# Fitting a minibinder to the acidic face of a DUF7716 domain

The surface this binder covers is a small nonpolar patch on the target's strands, bordered by loops and a helix rich in aspartate and glutamate. The target is a DUF7716 domain-containing protein from Pseudonocardiaceae, possibly just one domain of the full protein.

Target sequence: MTGTDEARPWLTTWGEVLGALPSLRRSDMVCFGSGPSSPGDGCLVADSADLDEDEDVPPEAAERDWNTALLKEEIEDILGNLRQQIGDPSTELTLRAIAYFVDHDAFLTVG

Starting binder, 64 residues: SLAPLFEVARLFKSEDAFRLVANYARRNGRSPEDVAEEILEVIRREPDPEERKKAIRKLRRALL

Predicted structure:
């Protein structure tokens, strides 16, 4: 699986990241500009262990104006919350839950 | 007392916060309760909501 084997930073899409999520490194984070709305939306996987204490994102993300990030574990928390509400959420609903968390600092409630 | 760990878990919005804090505490020869109390002190120093979110993310990174 490509998630662990790809060099960091890894320029990719949300669809690829969600598919590779279990194989991402524990310290990985996903950097982006705004919350995702489509699996084709771009993002950058960086190893948070490589960042200086003062950095929120790596230079490769910052040069793209991608100044927002979520840790792998934050994405897993969002998915865990969503799966407690709906047993097998669609990719579209998963992206909506991620975008909602980014915009509201809260978990999306479904139903 | 587990109260500080429950508060960290609430602020992190993560059930795994217990494991994260416990593993860090073990690696550093510290009690989980003391680590949790230090985490709460760091978070409480940040009154601005956006800076608080960044502080929490940096704490989660540091505990890995």
């Amino acid at each position: 699986m490509t998630g662990t084997d790809e060099a960091r930073p890894w320029l990719t899409t949300w669809g690829e990241v969600l598919g590779a999520l279990p194989s991402l490194r524990r310290s990985d984070m996903v950097c982006f500009g705004s919350g995702p709305s489509s699996p084709g939306d771009g993002c950058l996987v960086a190893d948070s262990a490589d960042l200086d204490e003062d950095e929120d994102v790596p230079p490769e993300a910052a040069e793209r104006d991608w100044n927002t990030a979520l840790l792998k574990e934050e994405i897993e928390d969002i998915l865990g919350n969503l799966r407690q509400q709906i047993g097998d959420p669609s990719t579209e609903l998963t992206l909506r839950a991620i975008a909602y968390f980014v915009d509201h600092d809260a978990f999306l409630t479904v139903g | 007392s587990l109260a500080p760990l429950f508060e960290v878990a609430r602020l992190f919005k993560s059930e795994d916060a217990f494991r994260l804090v416990a593993n860090y505490a073990r690696r550093n020869g510290r009690s989980p309760e003391d680590v949790a109390e230090e985490i709460l002190e760091v978070i409480r120093r940040e009154p601005d909501p956006e800076e608080r979110k960044k502080a929490i993310r940096k704490l989660r990174r540091a505990l890995l």

The binder lays its fourth helix across the patch, while the loop after its first helix meets the acidic border. Every structure and outcome here is a model's prediction, untested by experiment. Each mutant is built on the incumbent, the best design so far, and compared with it.

## The edges of the interface

The first mutant is F12A+E15Q. Binder F12, in the first helix, has no steady target contact, and E15, in the following loop, only grazes target Q84. Computed binding drops sharply, and the model cannot place the binder reliably. The contacts don't explain this. Losing the large ring may unsettle the binder's own packing, but the two replacements cannot be judged separately.

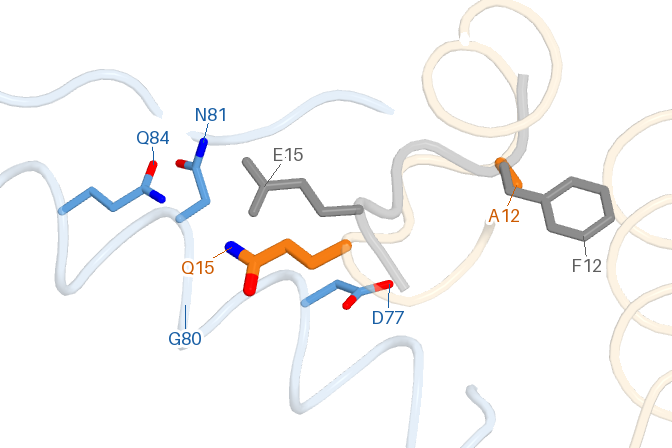
F12A+E15Q near target D77, N81 and Q84, with old side chains in gray, new ones in orange and target residues in blue. Dashes in these pictures mark polar contacts in a single prediction; the discussion ignores those that don't recur across predictions.

L64A shortens the binder's C-terminal leucine, which rests against target R26 and S27. The calculation strongly disfavors it and finds no dependable pose. A methyl group probably covers too little of this target loop to hold the end of the binder in place.

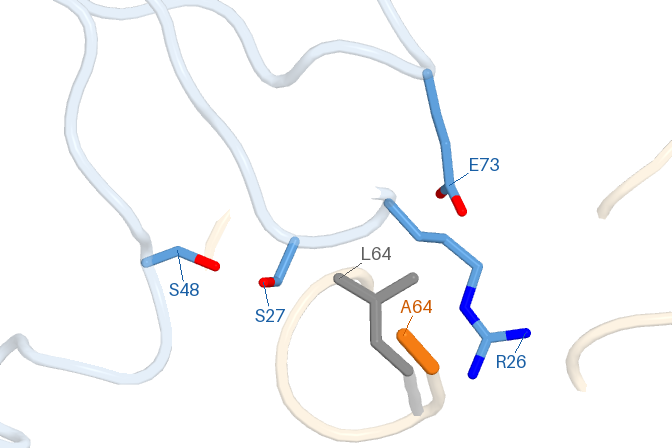
L64A beside target R26 and S27.

In the binder's second helix, L20M replaces a leucine that brushes target R26 and E73. Computed binding hardly moves, so the starting design remains the incumbent. The methionine packs against target E73, as does binder R60, while binder S14 loses its hydrogen bond to target D77. The gains and the loss may simply cancel.

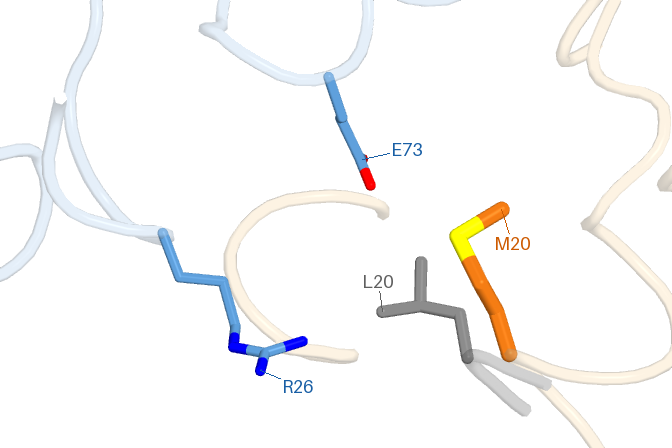
L20M with target R26 and E73.

L64G removes the side chain that leans on target R26 and S27. Computed binding falls steeply, and no convincing complex emerges. Together with the alanine result, this suggests that the terminus needs some bulk, though glycine may also loosen the end of the helix.

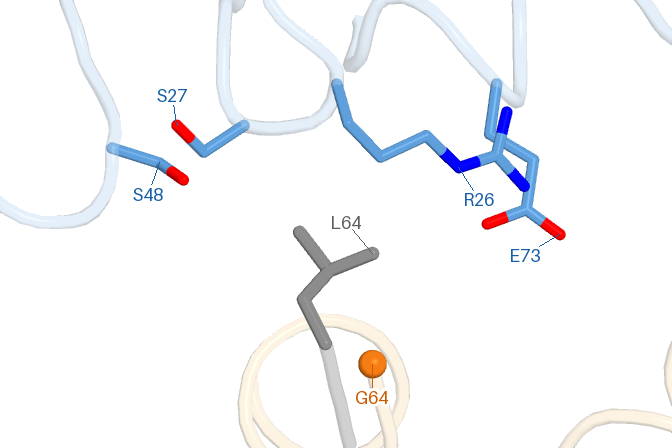
L64G next to target R26 and S27.

## The fourth helix, from the acidic loop to the strands

K58Y puts a tyrosine where the binder's lysine forms a salt bridge with target D56. This mutant is heavily disfavored by the calculation, with its placement left uncertain. The target loop from D52 to D56 is a run of acidic residues, which likely suits a flexible, positive side chain better than a neutral ring.

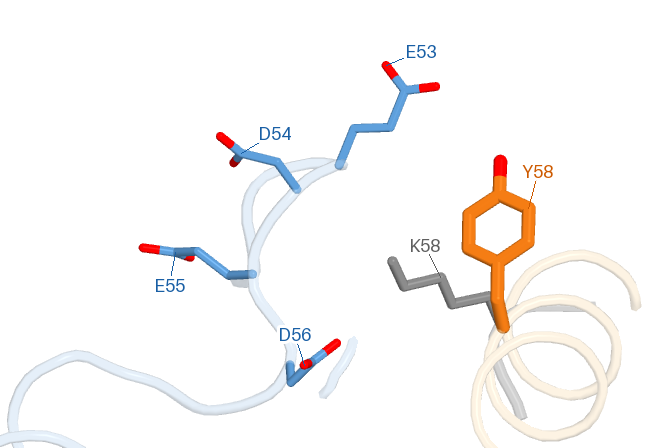
K58Y facing target E53, D54, E55 and D56.

R60K exchanges one base for another. The binder's arginine lies on target L71 and pairs with target E73 and D77. Computed binding goes up, and the mutant becomes the incumbent. Lysine keeps the L71 contact but packs against and forms salt bridges with E73 and E74, while binder S14 gains a hydrogen bond to E73. The shorter side chain seems to fit these adjacent glutamates better.

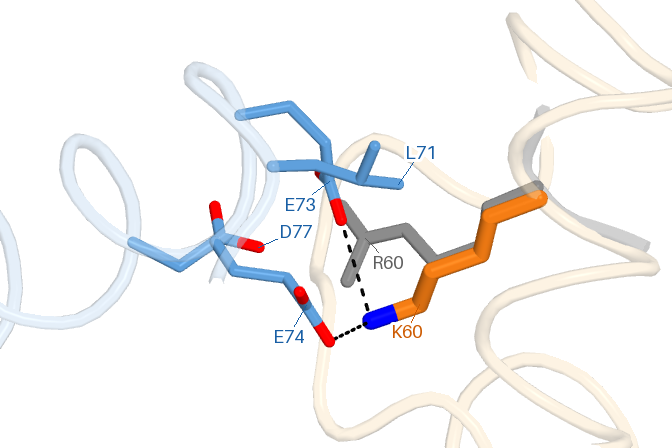
R60K among target L71, E73, E74 and D77.

Next door, R61I replaces a binder arginine that lies against target S48, L51 and L71 and donates hydrogen bonds to the backbone of target D52 and E55. The calculation favors the change, which is carried forward with R60K. Isoleucine packs on S48 and L71. Binder K58 gives up its salt bridge to target D56 and takes over the backbone bonds to D52 and E55. The likely benefit is a division of labor, with a compact hydrophobe on the nonpolar patch and a lysine serving the loop.

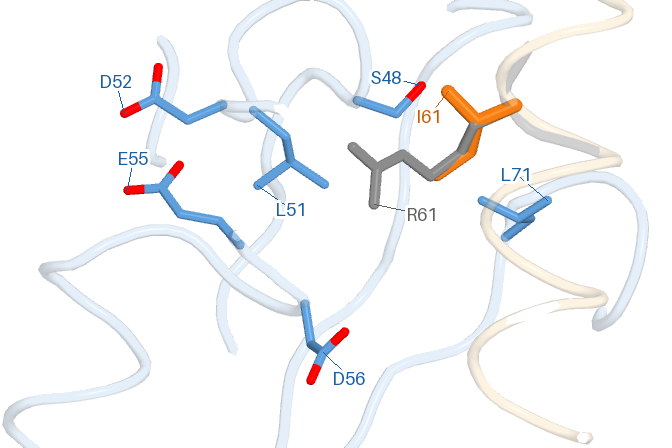
R61I with target S48, L51, D52, E55 and L71.

R57D reverses a charge in the middle of the interface. Binder R57 lies across target A69 and L71, hydrogen bonds to the A69 backbone and forms a salt bridge with target E74. Computed binding goes far down, and the model settles on no reliable pose. Aspartate is probably too short and polar to cover the strand, and it would bring negative charge near E74.

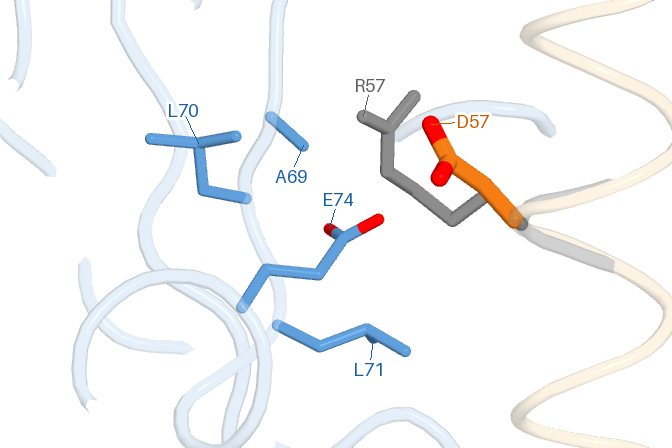
R57D laid onto the incumbent's pose, with target A69, L70, L71 and E74.

## Lysines along the acidic rim

K53R alters a residue of the binder's fourth helix that packs against target D105. The calculation has no real preference, and the lysine stays. Arginine makes only glancing contact with target T68, A69, L70, F101 and D105, and binder R57 loses its salt bridge to target E74. Having more neighbors apparently adds little when none is engaged firmly.

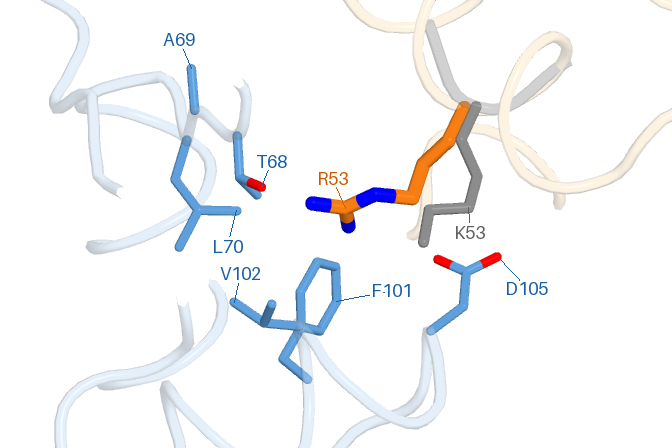
K53R near target T68, A69, L70, F101 and D105.

With K60H, an imidazole replaces the binder lysine that packs on target L71 and E74 and pairs with E73 and E74. The result is a large fall in computed binding. Histidine still touches L71 and hydrogen bonds to E73, but both salt bridges are gone, and binder D16 sits close to the like-charged target D77. Since arginine and lysine both do better, this site probably needs reach and a full positive charge, which a mostly neutral histidine lacks.

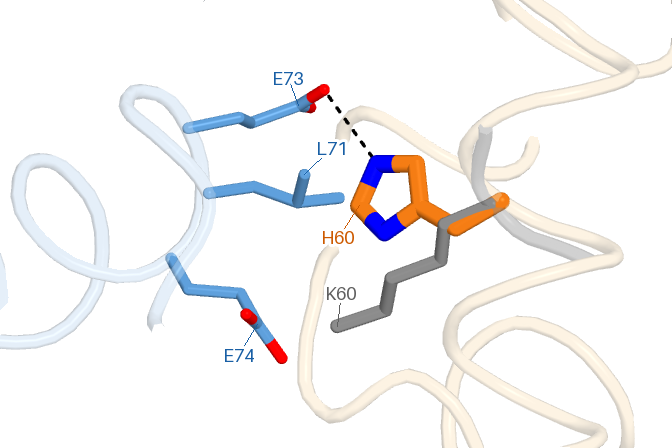
K60H beside target L71, E73 and E74.

K13R moves to the binder's first loop. There the lysine packs against target F101, D105 and F107, and meets D105 through both a salt bridge and a hydrogen bond to its backbone. The replacement is disfavored by the calculation. Arginine preserves the D105 interactions but loses both phenylalanines. That suggests charge is only part of the job, and that lysine's slim hydrocarbon stem fits better against the rings.

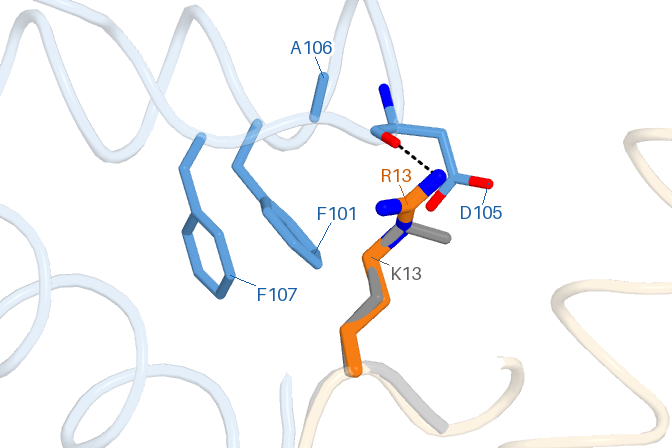
K13R with target F101, D105, A106 and F107.

S14N+K54Y changes two separate spots. Binder S14 hydrogen bonds to target E73, and binder K54 packs against target D56 and forms a salt bridge with it. Computed binding goes down a long way, leaving no trustworthy pose. Tyrosine cannot keep the salt bridge, and asparagine may crowd the serine's site, but either or both could be responsible.

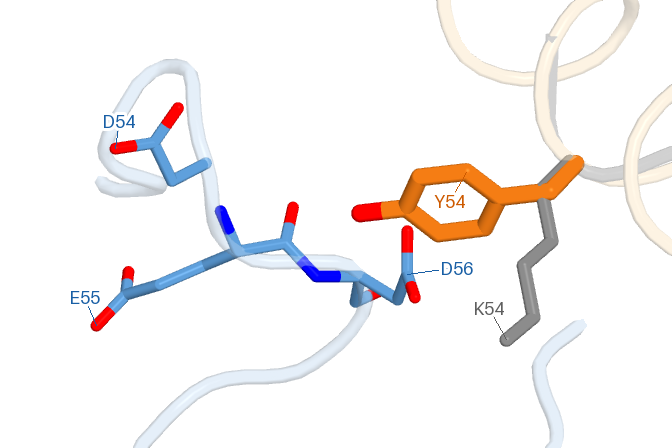
K54Y laid onto the incumbent's pose, with target D54, E55 and D56.

## The central strand and its acidic neighbors

R57Q offers a neutral amide in place of the binder arginine that covers target A69 and L71, bonds to the A69 backbone and pairs with E74. The calculation strongly disfavors it, and the binder's position becomes uncertain. Glutamine carries no negative charge, so repulsion alone is unlikely to explain the aspartate result. Both side chains may offer too little nonpolar surface to the strand.

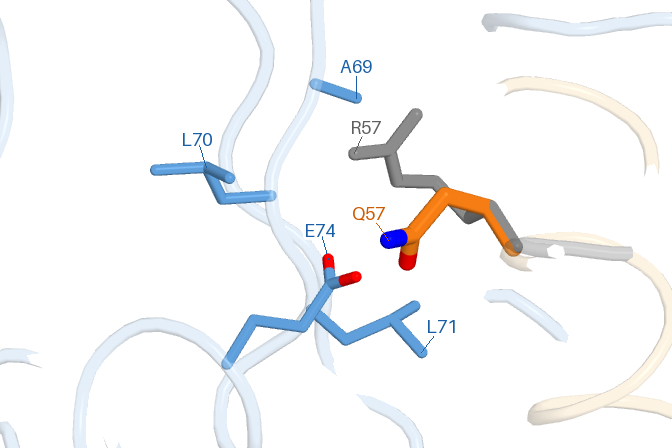
R57Q laid onto the incumbent's pose, near target A69, L71 and E74.

K54R lengthens the binder side chain that packs and pairs with target D56. Computed binding stays about level, and the incumbent is kept. Arginine holds both D56 contacts and adds a hydrogen bond to the backbone of target D54, but binder R57 loses its packing on target A69 and L71. Either base appears to serve at this position.

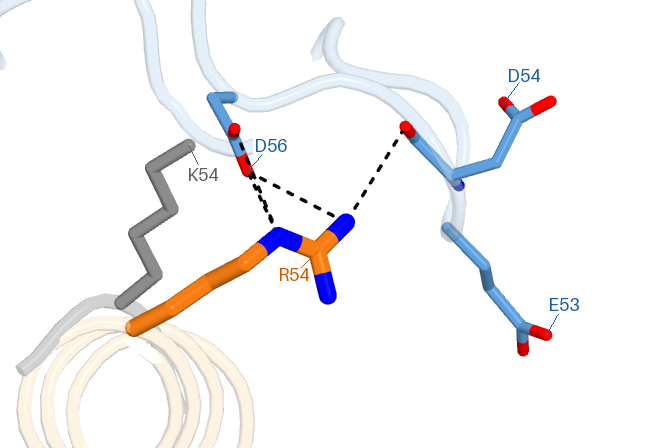
K54R by target E53, D54 and D56.

R57F puts an aromatic ring in place of the binder arginine, with its packing on target A69 and L71, its backbone bond to A69 and its salt bridge to E74. Computed binding rises, making this the new incumbent. Phenylalanine gives up both polar interactions and spreads over target M29, A69, L70 and L71. Taken together, the replacements here suggest that covering the nonpolar patch matters more than charge, and that arginine was useful largely for its long stem.

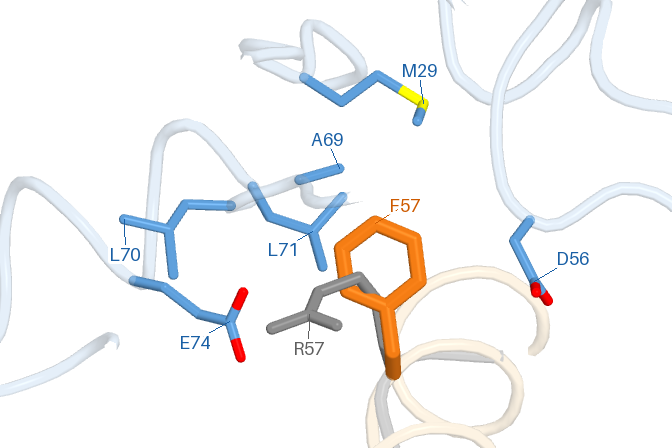
R57F with target M29, A69, L70, L71 and E74.

## The first helix and its loop

F12L+E15H changes two binder residues that have no steady target contact in the incumbent. The pair is favored by the calculation and is kept. L12 still makes no steady contact, while H15 packs against target D77 and hydrogen bonds to it. Binder K13 gains a hydrogen bond to the backbone of target D105, and binder D16 no longer sits near target E73. Binder S14 loses a bond to target D77, and L64 loses contact with target S27.

Trading an acid for a hydrogen bond donor makes sense on so negative a surface, and leucine retains much of the bulk that alanine lacked. Neither replacement is tested alone, however, so the credit belongs to the pair.

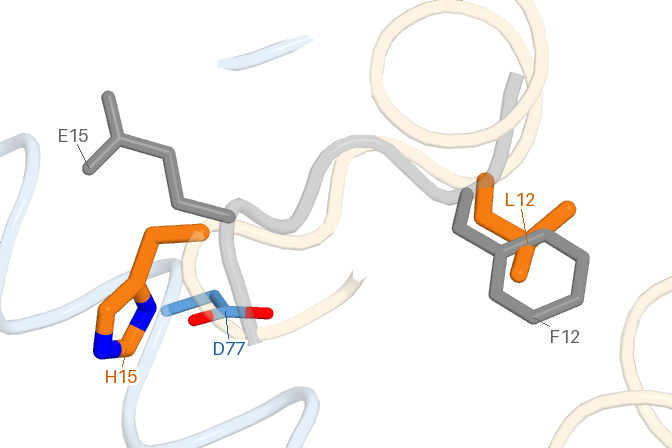
F12L+E15H near target D77.

## What the target wants

The best design combines F12L, E15H, R57F, R60K and R61I. Its computed binding is far better than that of the starting design, and its interface is predicted with confidence.

Final binder: SLAPLFEVARLLKSHDAFRLVANYARRNGRSPEDVAEEILEVIRREPDPEERKKAIFKLKIALL

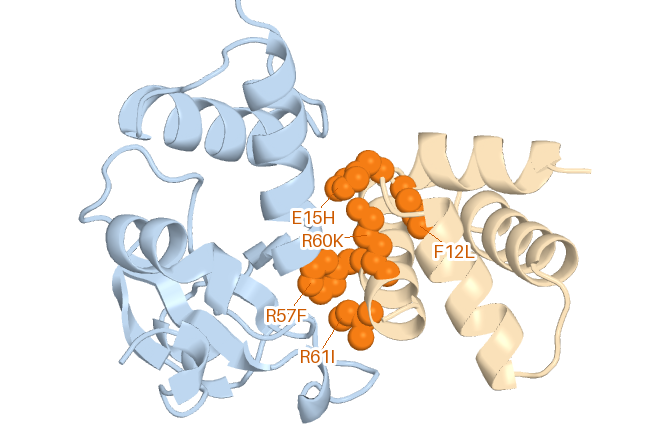
The final complex, with the target in pale blue, the binder in pale orange and the changed side chains as orange spheres.

The predictions favor a nonpolar center: an aromatic ring at binder position 57 over target M29 and A69 to L71, and a compact hydrophobe at 61 against target S48 and L71. Leucine at 64 covers target R26 at the edge.

Around that center, they favor positive side chains matched to their sites. Lysine is preferred to arginine at binder position 60, between target E73 and E74, and at 13, where it meets both target D105 and the nearby phenylalanines. Lysine at 58 bonds to the acidic loop's backbone, and either base serves at 53 and 54. In the binder's first loop, S14 and H15 supply hydrogen bonds to target E73 and D77, with H15 supported only in combination with L12.

The calculations argue against smaller polar residues at binder position 57, histidine at 60, tyrosine at 58 and trimming the side chain at 64. They also disfavor F12A+E15Q and S14N+K54Y, without showing which member of each pair is responsible.